# Reshaping a nanobody against a YtzH-like protein

Our target is the YtzH-like protein from Bacillaceae: MQLNYRDQLMLLKDILSEHESECCGSVAEYEQLERLIRSLMANAEVNDQLKQSLETIYTYCQNGKNSSDITDFIASHKGQLTQWLEDINALS

Our starting nanobody, numbered sequentially along its chain, is: QLQLVESGGGLVQAGGSLRLSCTASGSAAGMGWFRQGPGKEREFVAYINWKTGSTYYADSVKGRFTISRDNAKNTLYLQMNSLKSEDTAVYYCAARDRSYVEFDVWGKGTRVTVSS

This is the structural model for those sequences.
């Protein structure tokens, strides 16, 4: 059973917020974010401005998944995580 | 295998309150409540991040329902206040793992009926 796009956005925000506040993550969480973003990108109900932010967040996920130290990677992106969460809230 | 057991459903008058519980047999990254009313699609009600305690609510229940957790008991709660007839539904506890996009474990549901 597939989540609707609002539920997918809720999960996306929840995971990104956890990265922002805890600076902890895993390869599995990045892969989950990637799957959420691919699904949202394919949904016609999601506006183009939000999709532009999602593309940037997708790149963050790819780089984080492949980083040598995920904790340090997340910490170095804290400001961007804050901005992305604000953008998602404004555009959804 | 993670298992979820709901309880606390029943018949209640409009304006009344009811508390649902869901006991989990193991750990989850987040847990939530969904509901399916008569002739309706299943809809999101509330979610809580198990680690951070951050909460999210559907607009239709915001201000009336409160999701909470007891980490020591591995138990999820939904306090439902100011109940309306449109809150009549089977309520499902659901859990997600960090490996999945969606909620991958579901309870069997508990029925809530709100009479006018």

All structures and binding effects here are computed, and none has been tested experimentally.

## The long binding loop and the neighboring sheet

We begin with Y100S, which makes the predicted interaction stronger than that of the starting design, our first reference. Y100 sits in the binder's long loop, CDR3, and makes a backbone hydrogen bond with target Q32. Serine only grazes Q32, and neighboring binder residues lose packing, so the contacts don't explain the gain. We carry Y100S forward.

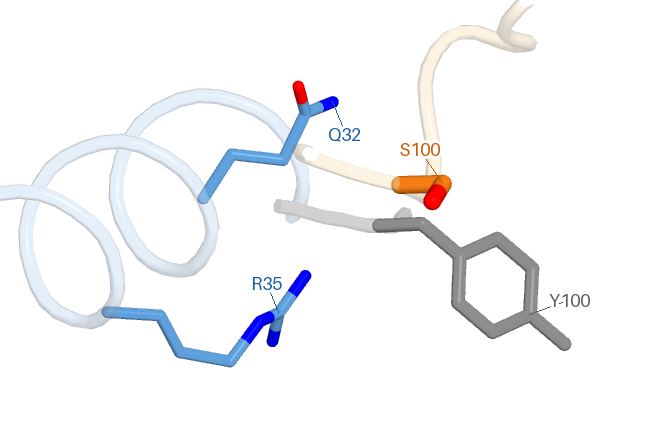
Y100S beside target Q32 and R35, with the old side chain gray, the new one orange and target residues blue. These views use one predicted model apiece and draw its polar contacts as dashes; the text goes by what most predictions agree on, which may be fewer bonds.

The N49K/R98N variant's modeled grip is far looser than before. In the reference, binder N49 hydrogen-bonds to target D14 and E18, while binder R98 forms salt bridges with target E18 and E29. The variant has no reliable bound arrangement, and we can't divide the blame between its substitutions.

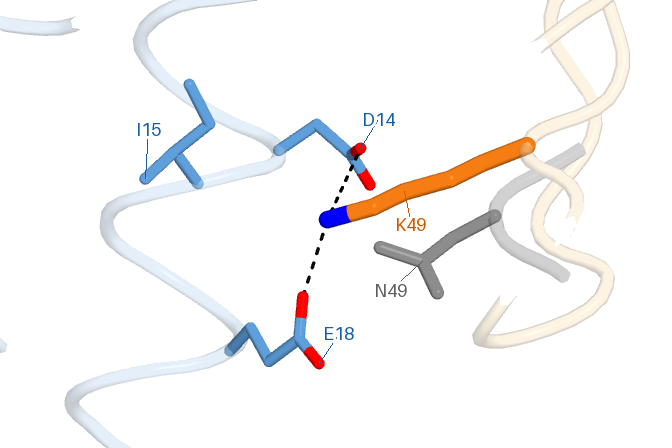
N49K near target D14, I15 and E18.

The S99G/E102T change seems to help predicted binding. Binder G99 gives up a backbone hydrogen bond with target R35, and position 102 remains marginal. Elsewhere, amid other gains and losses, binder R96 acquires a salt bridge with target D14 and packing against I15. Perhaps the loop settles differently, though neither substitution can claim the credit alone. Both join the reference.

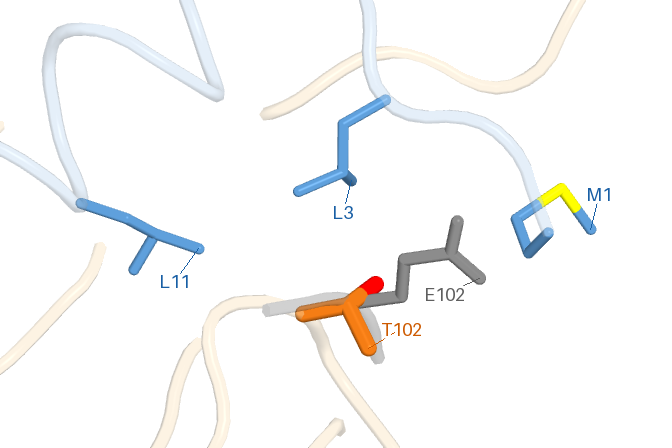
E102T near target M1, L3 and L11.

If we make Y56D, we expect the reference to remain much the better binder. The binder's tyrosine rests against target M10 and K13, whereas the aspartate variant cannot be placed with confidence. A short, charged side chain is probably poor cover for methionine.

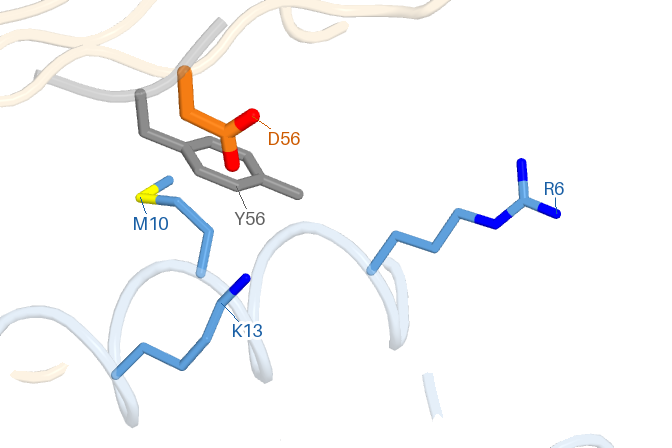
Y56D near target R6, M10 and K13.

By the model's reckoning, N49D/V101I binds far more weakly than the reference. No dependable complex emerges. Aspartate would put negative charge beside target D14 and E18, while isoleucine enlarges a valine nestled against target Q32, L33 and L36. Either could be responsible.

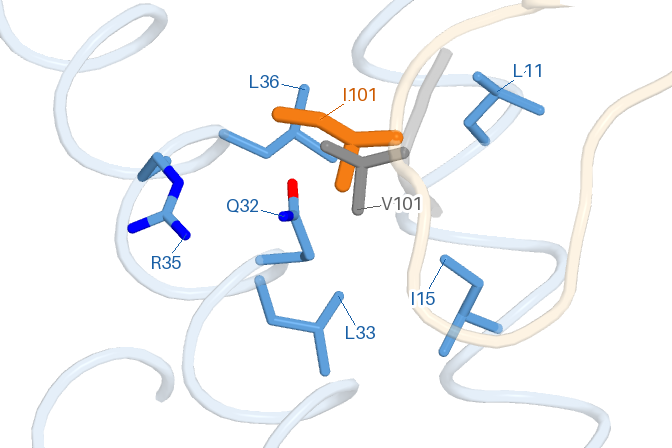
V101I laid onto the earlier design's pose, near target Q32, L33 and L36.

The expected effect of N49G/S100F is that binding gets much weaker. Glycine loses the binder's hydrogen bonds from position 49 to target D14 and E18, while phenylalanine, like serine before it, only skims target I15 and Q32. Binder T52 picks up a hydrogen bond to target D14, apparently without making up the difference. The missing amide is a plausible cause, but it isn't isolated here.

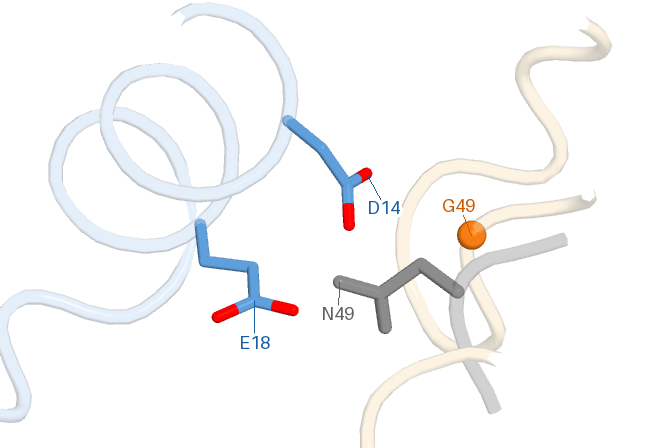
N49G near target D14 and E18.

## Where CDR3 meets the target's helices

Relative to the reference, V101T makes the predicted interaction weaker. Threonine keeps valine's contacts with target Q32 and L36 but loses L33, and binder R96 comes away from target I15. The two side chains have similar shapes, so the cost may lie in bringing a hydroxyl among leucines.

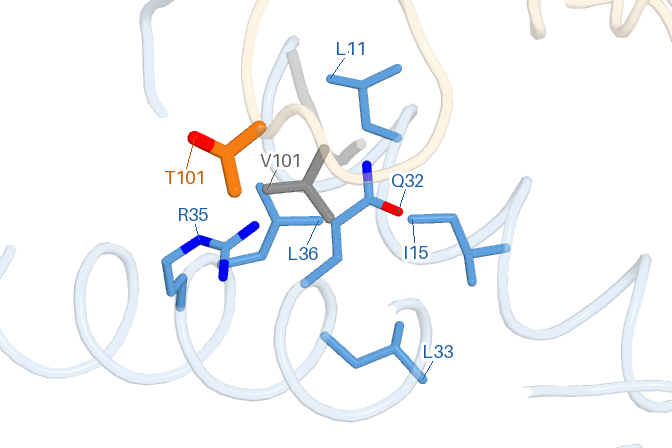
V101T among target I15, Q32, L33 and L36.

With G99E/V101I, the computed grip is looser than before. Glutamate settles against target A28, while isoleucine contacts target R35 instead of L33. Binder R96 loses its hold on target D14 and I15, and new salt bridges elsewhere apparently don't compensate. Added bulk may be shifting the loop.

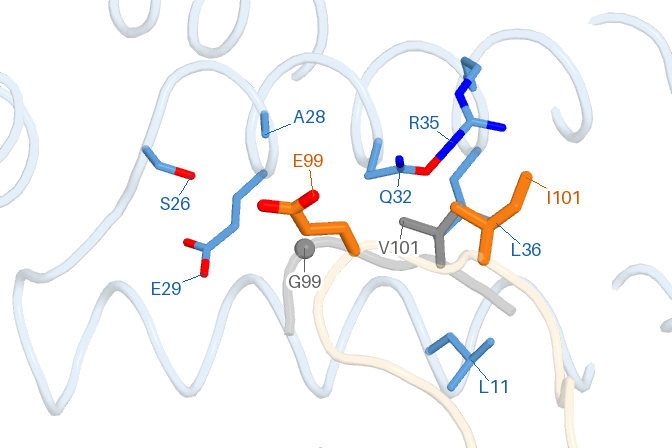
G99E/V101I near target A28, Q32, R35 and L36.

The F103L change seems to help, according to the prediction. The binder's phenylalanine touches target L3, M10 and L11, and leucine keeps only L3. But although other contacts also disappear, binder V101 now reaches target I15, and binder F34 reaches target D7. A smaller hydrophobic side chain may let its neighbors sit better. F103L enters the reference.

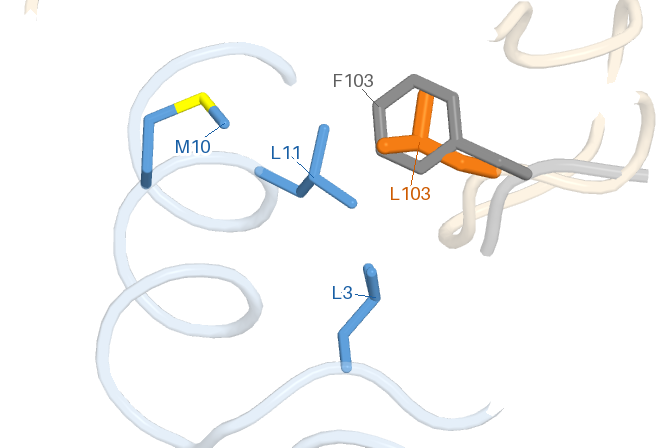
F103L near target L3, M10 and L11.

## Facing the target helix from M10 to E22

If N49E goes ahead, the reference is predicted to be the better binder by far. Asparagine hydrogen-bonds to target D14 and E18, and with glutamate we get no trustworthy placement. Replacing a hydrogen-bond donor with a longer, acidic side chain probably brings repulsion.

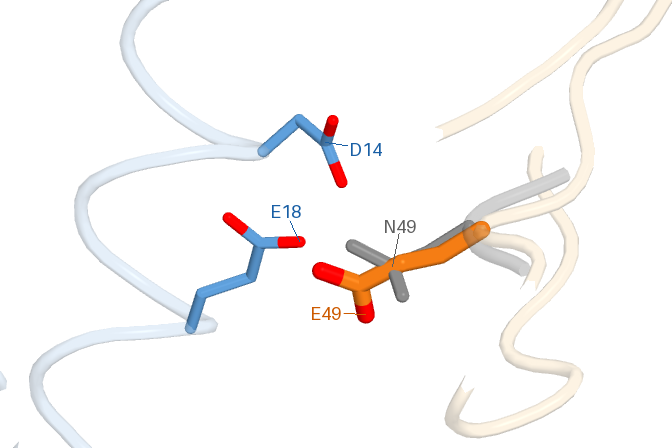
N49E near target D14 and E18.

The model rates Y47E/S100R a much weaker binder than the reference. Binder Y47 covers target M10 and L11 and hydrogen-bonds to D14, whereas binder S100 hardly engages the target. The variant finds no convincing fit. Losing the ring could explain that, but the arginine may contribute.

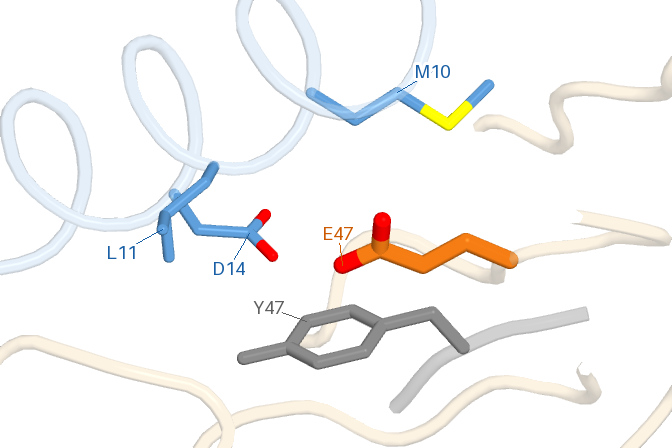
Y47E near target M10, L11 and D14.

The predicted effect of Y56M is that binding gets weaker. Methionine lies against target M10 and D14, just as tyrosine does, so these contacts offer little explanation. Taken with the aspartate variant, this suggests that a broad, rigid ring suits binder position 56.

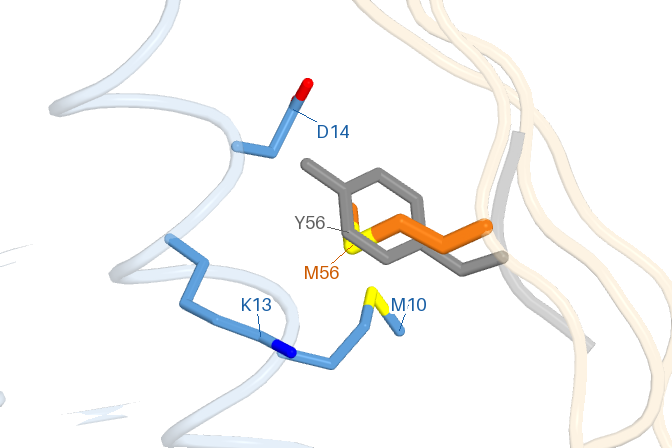
Y56M near target M10, K13 and D14.

Relative to the reference, N49K alone makes the modeled interaction far weaker. Yet lysine forms salt bridges with asparagine's old partners, target D14 and E18, and adds a hydrogen bond to target S17. Binder Y56 does lose contact with target D14. Perhaps accommodating a long, charged side chain costs more than those attractive pairings return.

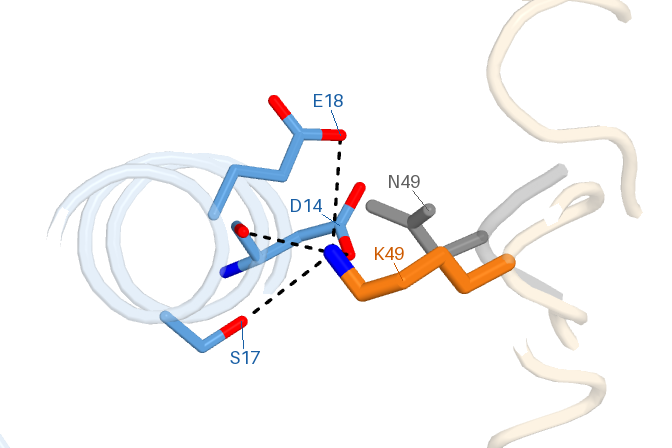
N49K near target D14, S17 and E18.

The T52S variant's predicted hold on the target is looser than before. Binder T52 leans on target E22, while serine makes no lasting contact. The hydroxyl survives this substitution, so threonine's methyl group and branched shape appear to matter.

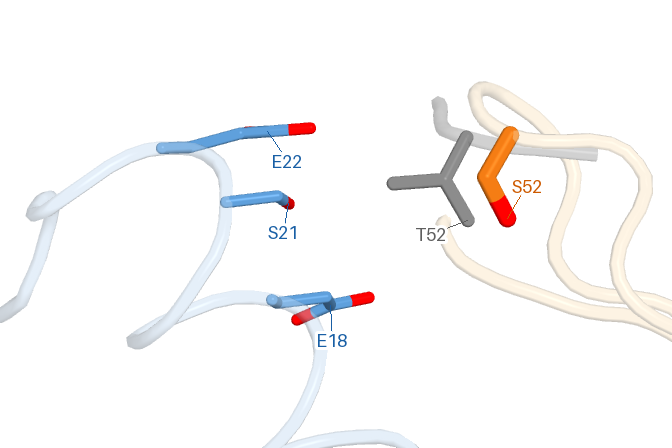
T52S near target E18, S21 and E22.

## The hydrophobic patches

The Y47I/S100R change seems to hurt predicted binding badly. The variant's position on the target is uncertain. Isoleucine is hydrophobic, but it lacks tyrosine's flat face for target M10 and L11 and its hydroxyl for D14. Because arginine again replaces the binder's lightly engaged S100, we can't assign the loss to position 47 alone.

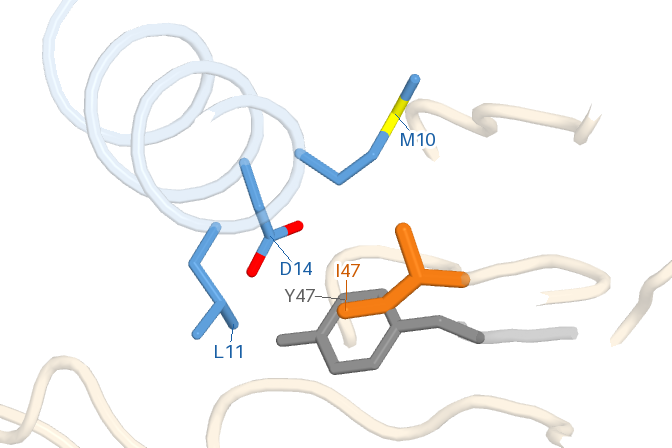
Y47I near target M10, L11 and D14.

If we make V101I by itself, we expect the reference to bind far better. Valine fits against target I15, Q32, L33 and L36, with a backbone hydrogen bond to Q32. Isoleucine gains target R35 but loses I15, L33 and that bond. Together with the threonine result, this points to a site selective for both size and nonpolar character.

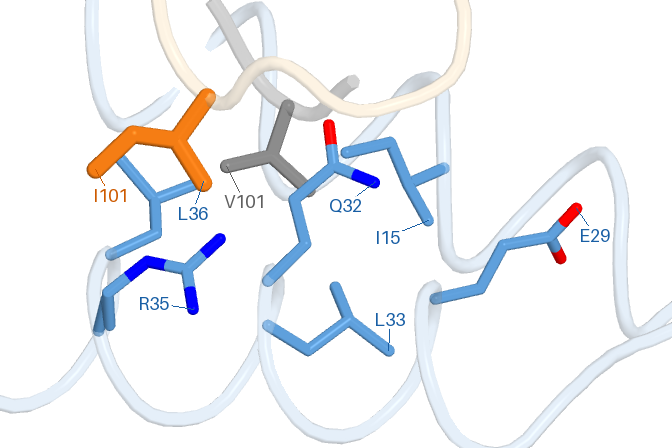
V101I among target I15, Q32, L33, R35 and L36.

## The CDR2 loop at the rim

By the model's reckoning, K51Y is a far weaker binder than the reference. Lysine lies against target E22, and tyrosine keeps that contact and adds a hydrogen bond. The contacts don't account for the drop, though losing positive charge beside an acidic surface might.

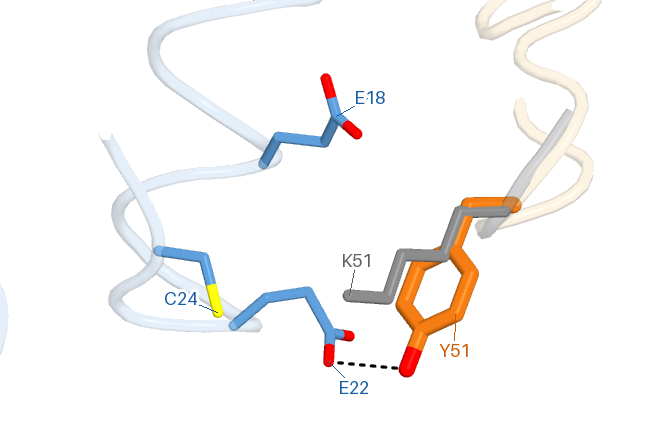
K51Y near target E18, E22 and C24.

With S54R, binding is expected to be about the same. Serine just brushes target D14, while arginine reaches target S17. That peripheral contact seems to add little, and we keep the reference.

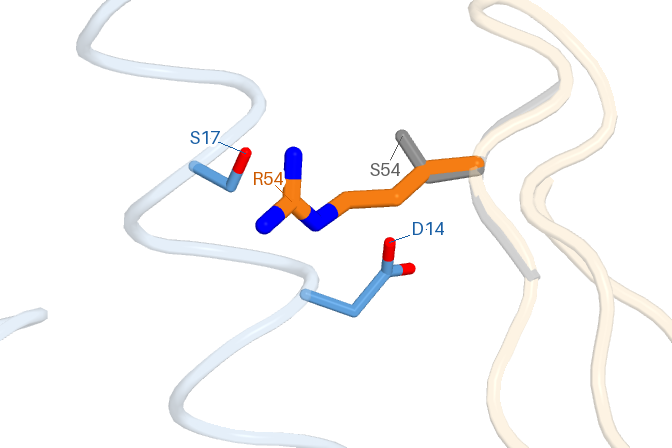
S54R near target D14 and S17.

Relative to the reference, T52N makes the computed interaction much weaker. Asparagine loses threonine's packing against target E22 and scarcely reaches S21. As with serine here, binder R96 also leaves target I15, suggesting that threonine's shape helps seat the wider interface.

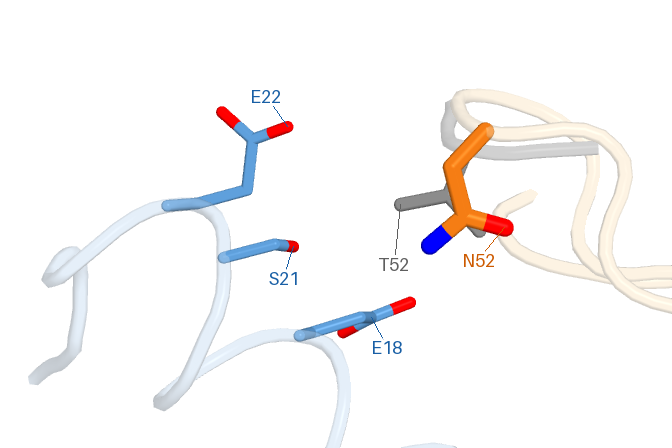
T52N near target E18, S21 and E22.

## The interface as a whole

The best design carries S99G/Y100S/E102T/F103L and is predicted to bind far better than the start, with a confidently modeled interface.

Its sequence is: QLQLVESGGGLVQAGGSLRLSCTASGSAAGMGWFRQGPGKEREFVAYINWKTGSTYYADSVKGRFTISRDNAKNTLYLQMNSLKSEDTAVYYCAARDRGSVTLDVWGKGTRVTVSS

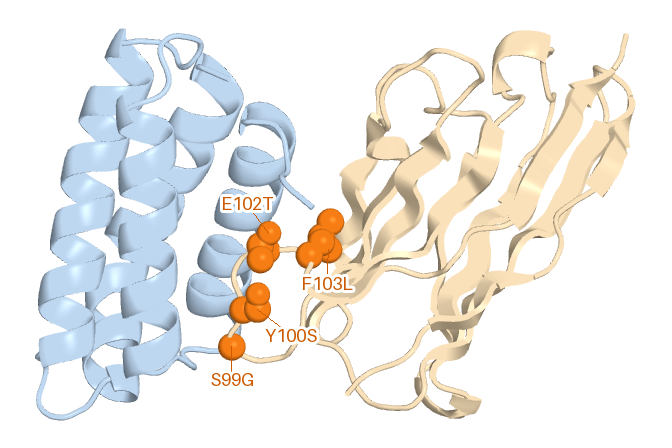
The final complex, with the target pale blue, the binder pale orange and side chains that differ from the start as orange spheres.

So what does this target want? Along its acidic helix, the predictions favor a compact, neutral amide at binder position 49, hydrogen-bonding to target D14 and E18. They favor binder K51 and T52 against target E22, and an aromatic Y56 over target M10 and D14. Binder Y47 supplies both a ring and a hydrogen bond, although it is never changed alone.

In CDR3, the favored design has R96 pairing with target D14, and a small, nonpolar V101 against target I15, L33 and L36. Smaller side chains do well nearby: serine at 100, leucine at 103 against target L3, and G99 with T102 as a pair.

The predictions argue against either charge at binder position 49, losing the ring at 56, tyrosine at 51, serine or asparagine at 52, and extra bulk or polarity at 101. Throughout, a side chain's fit appears to matter more than an added salt bridge or hydrogen bond.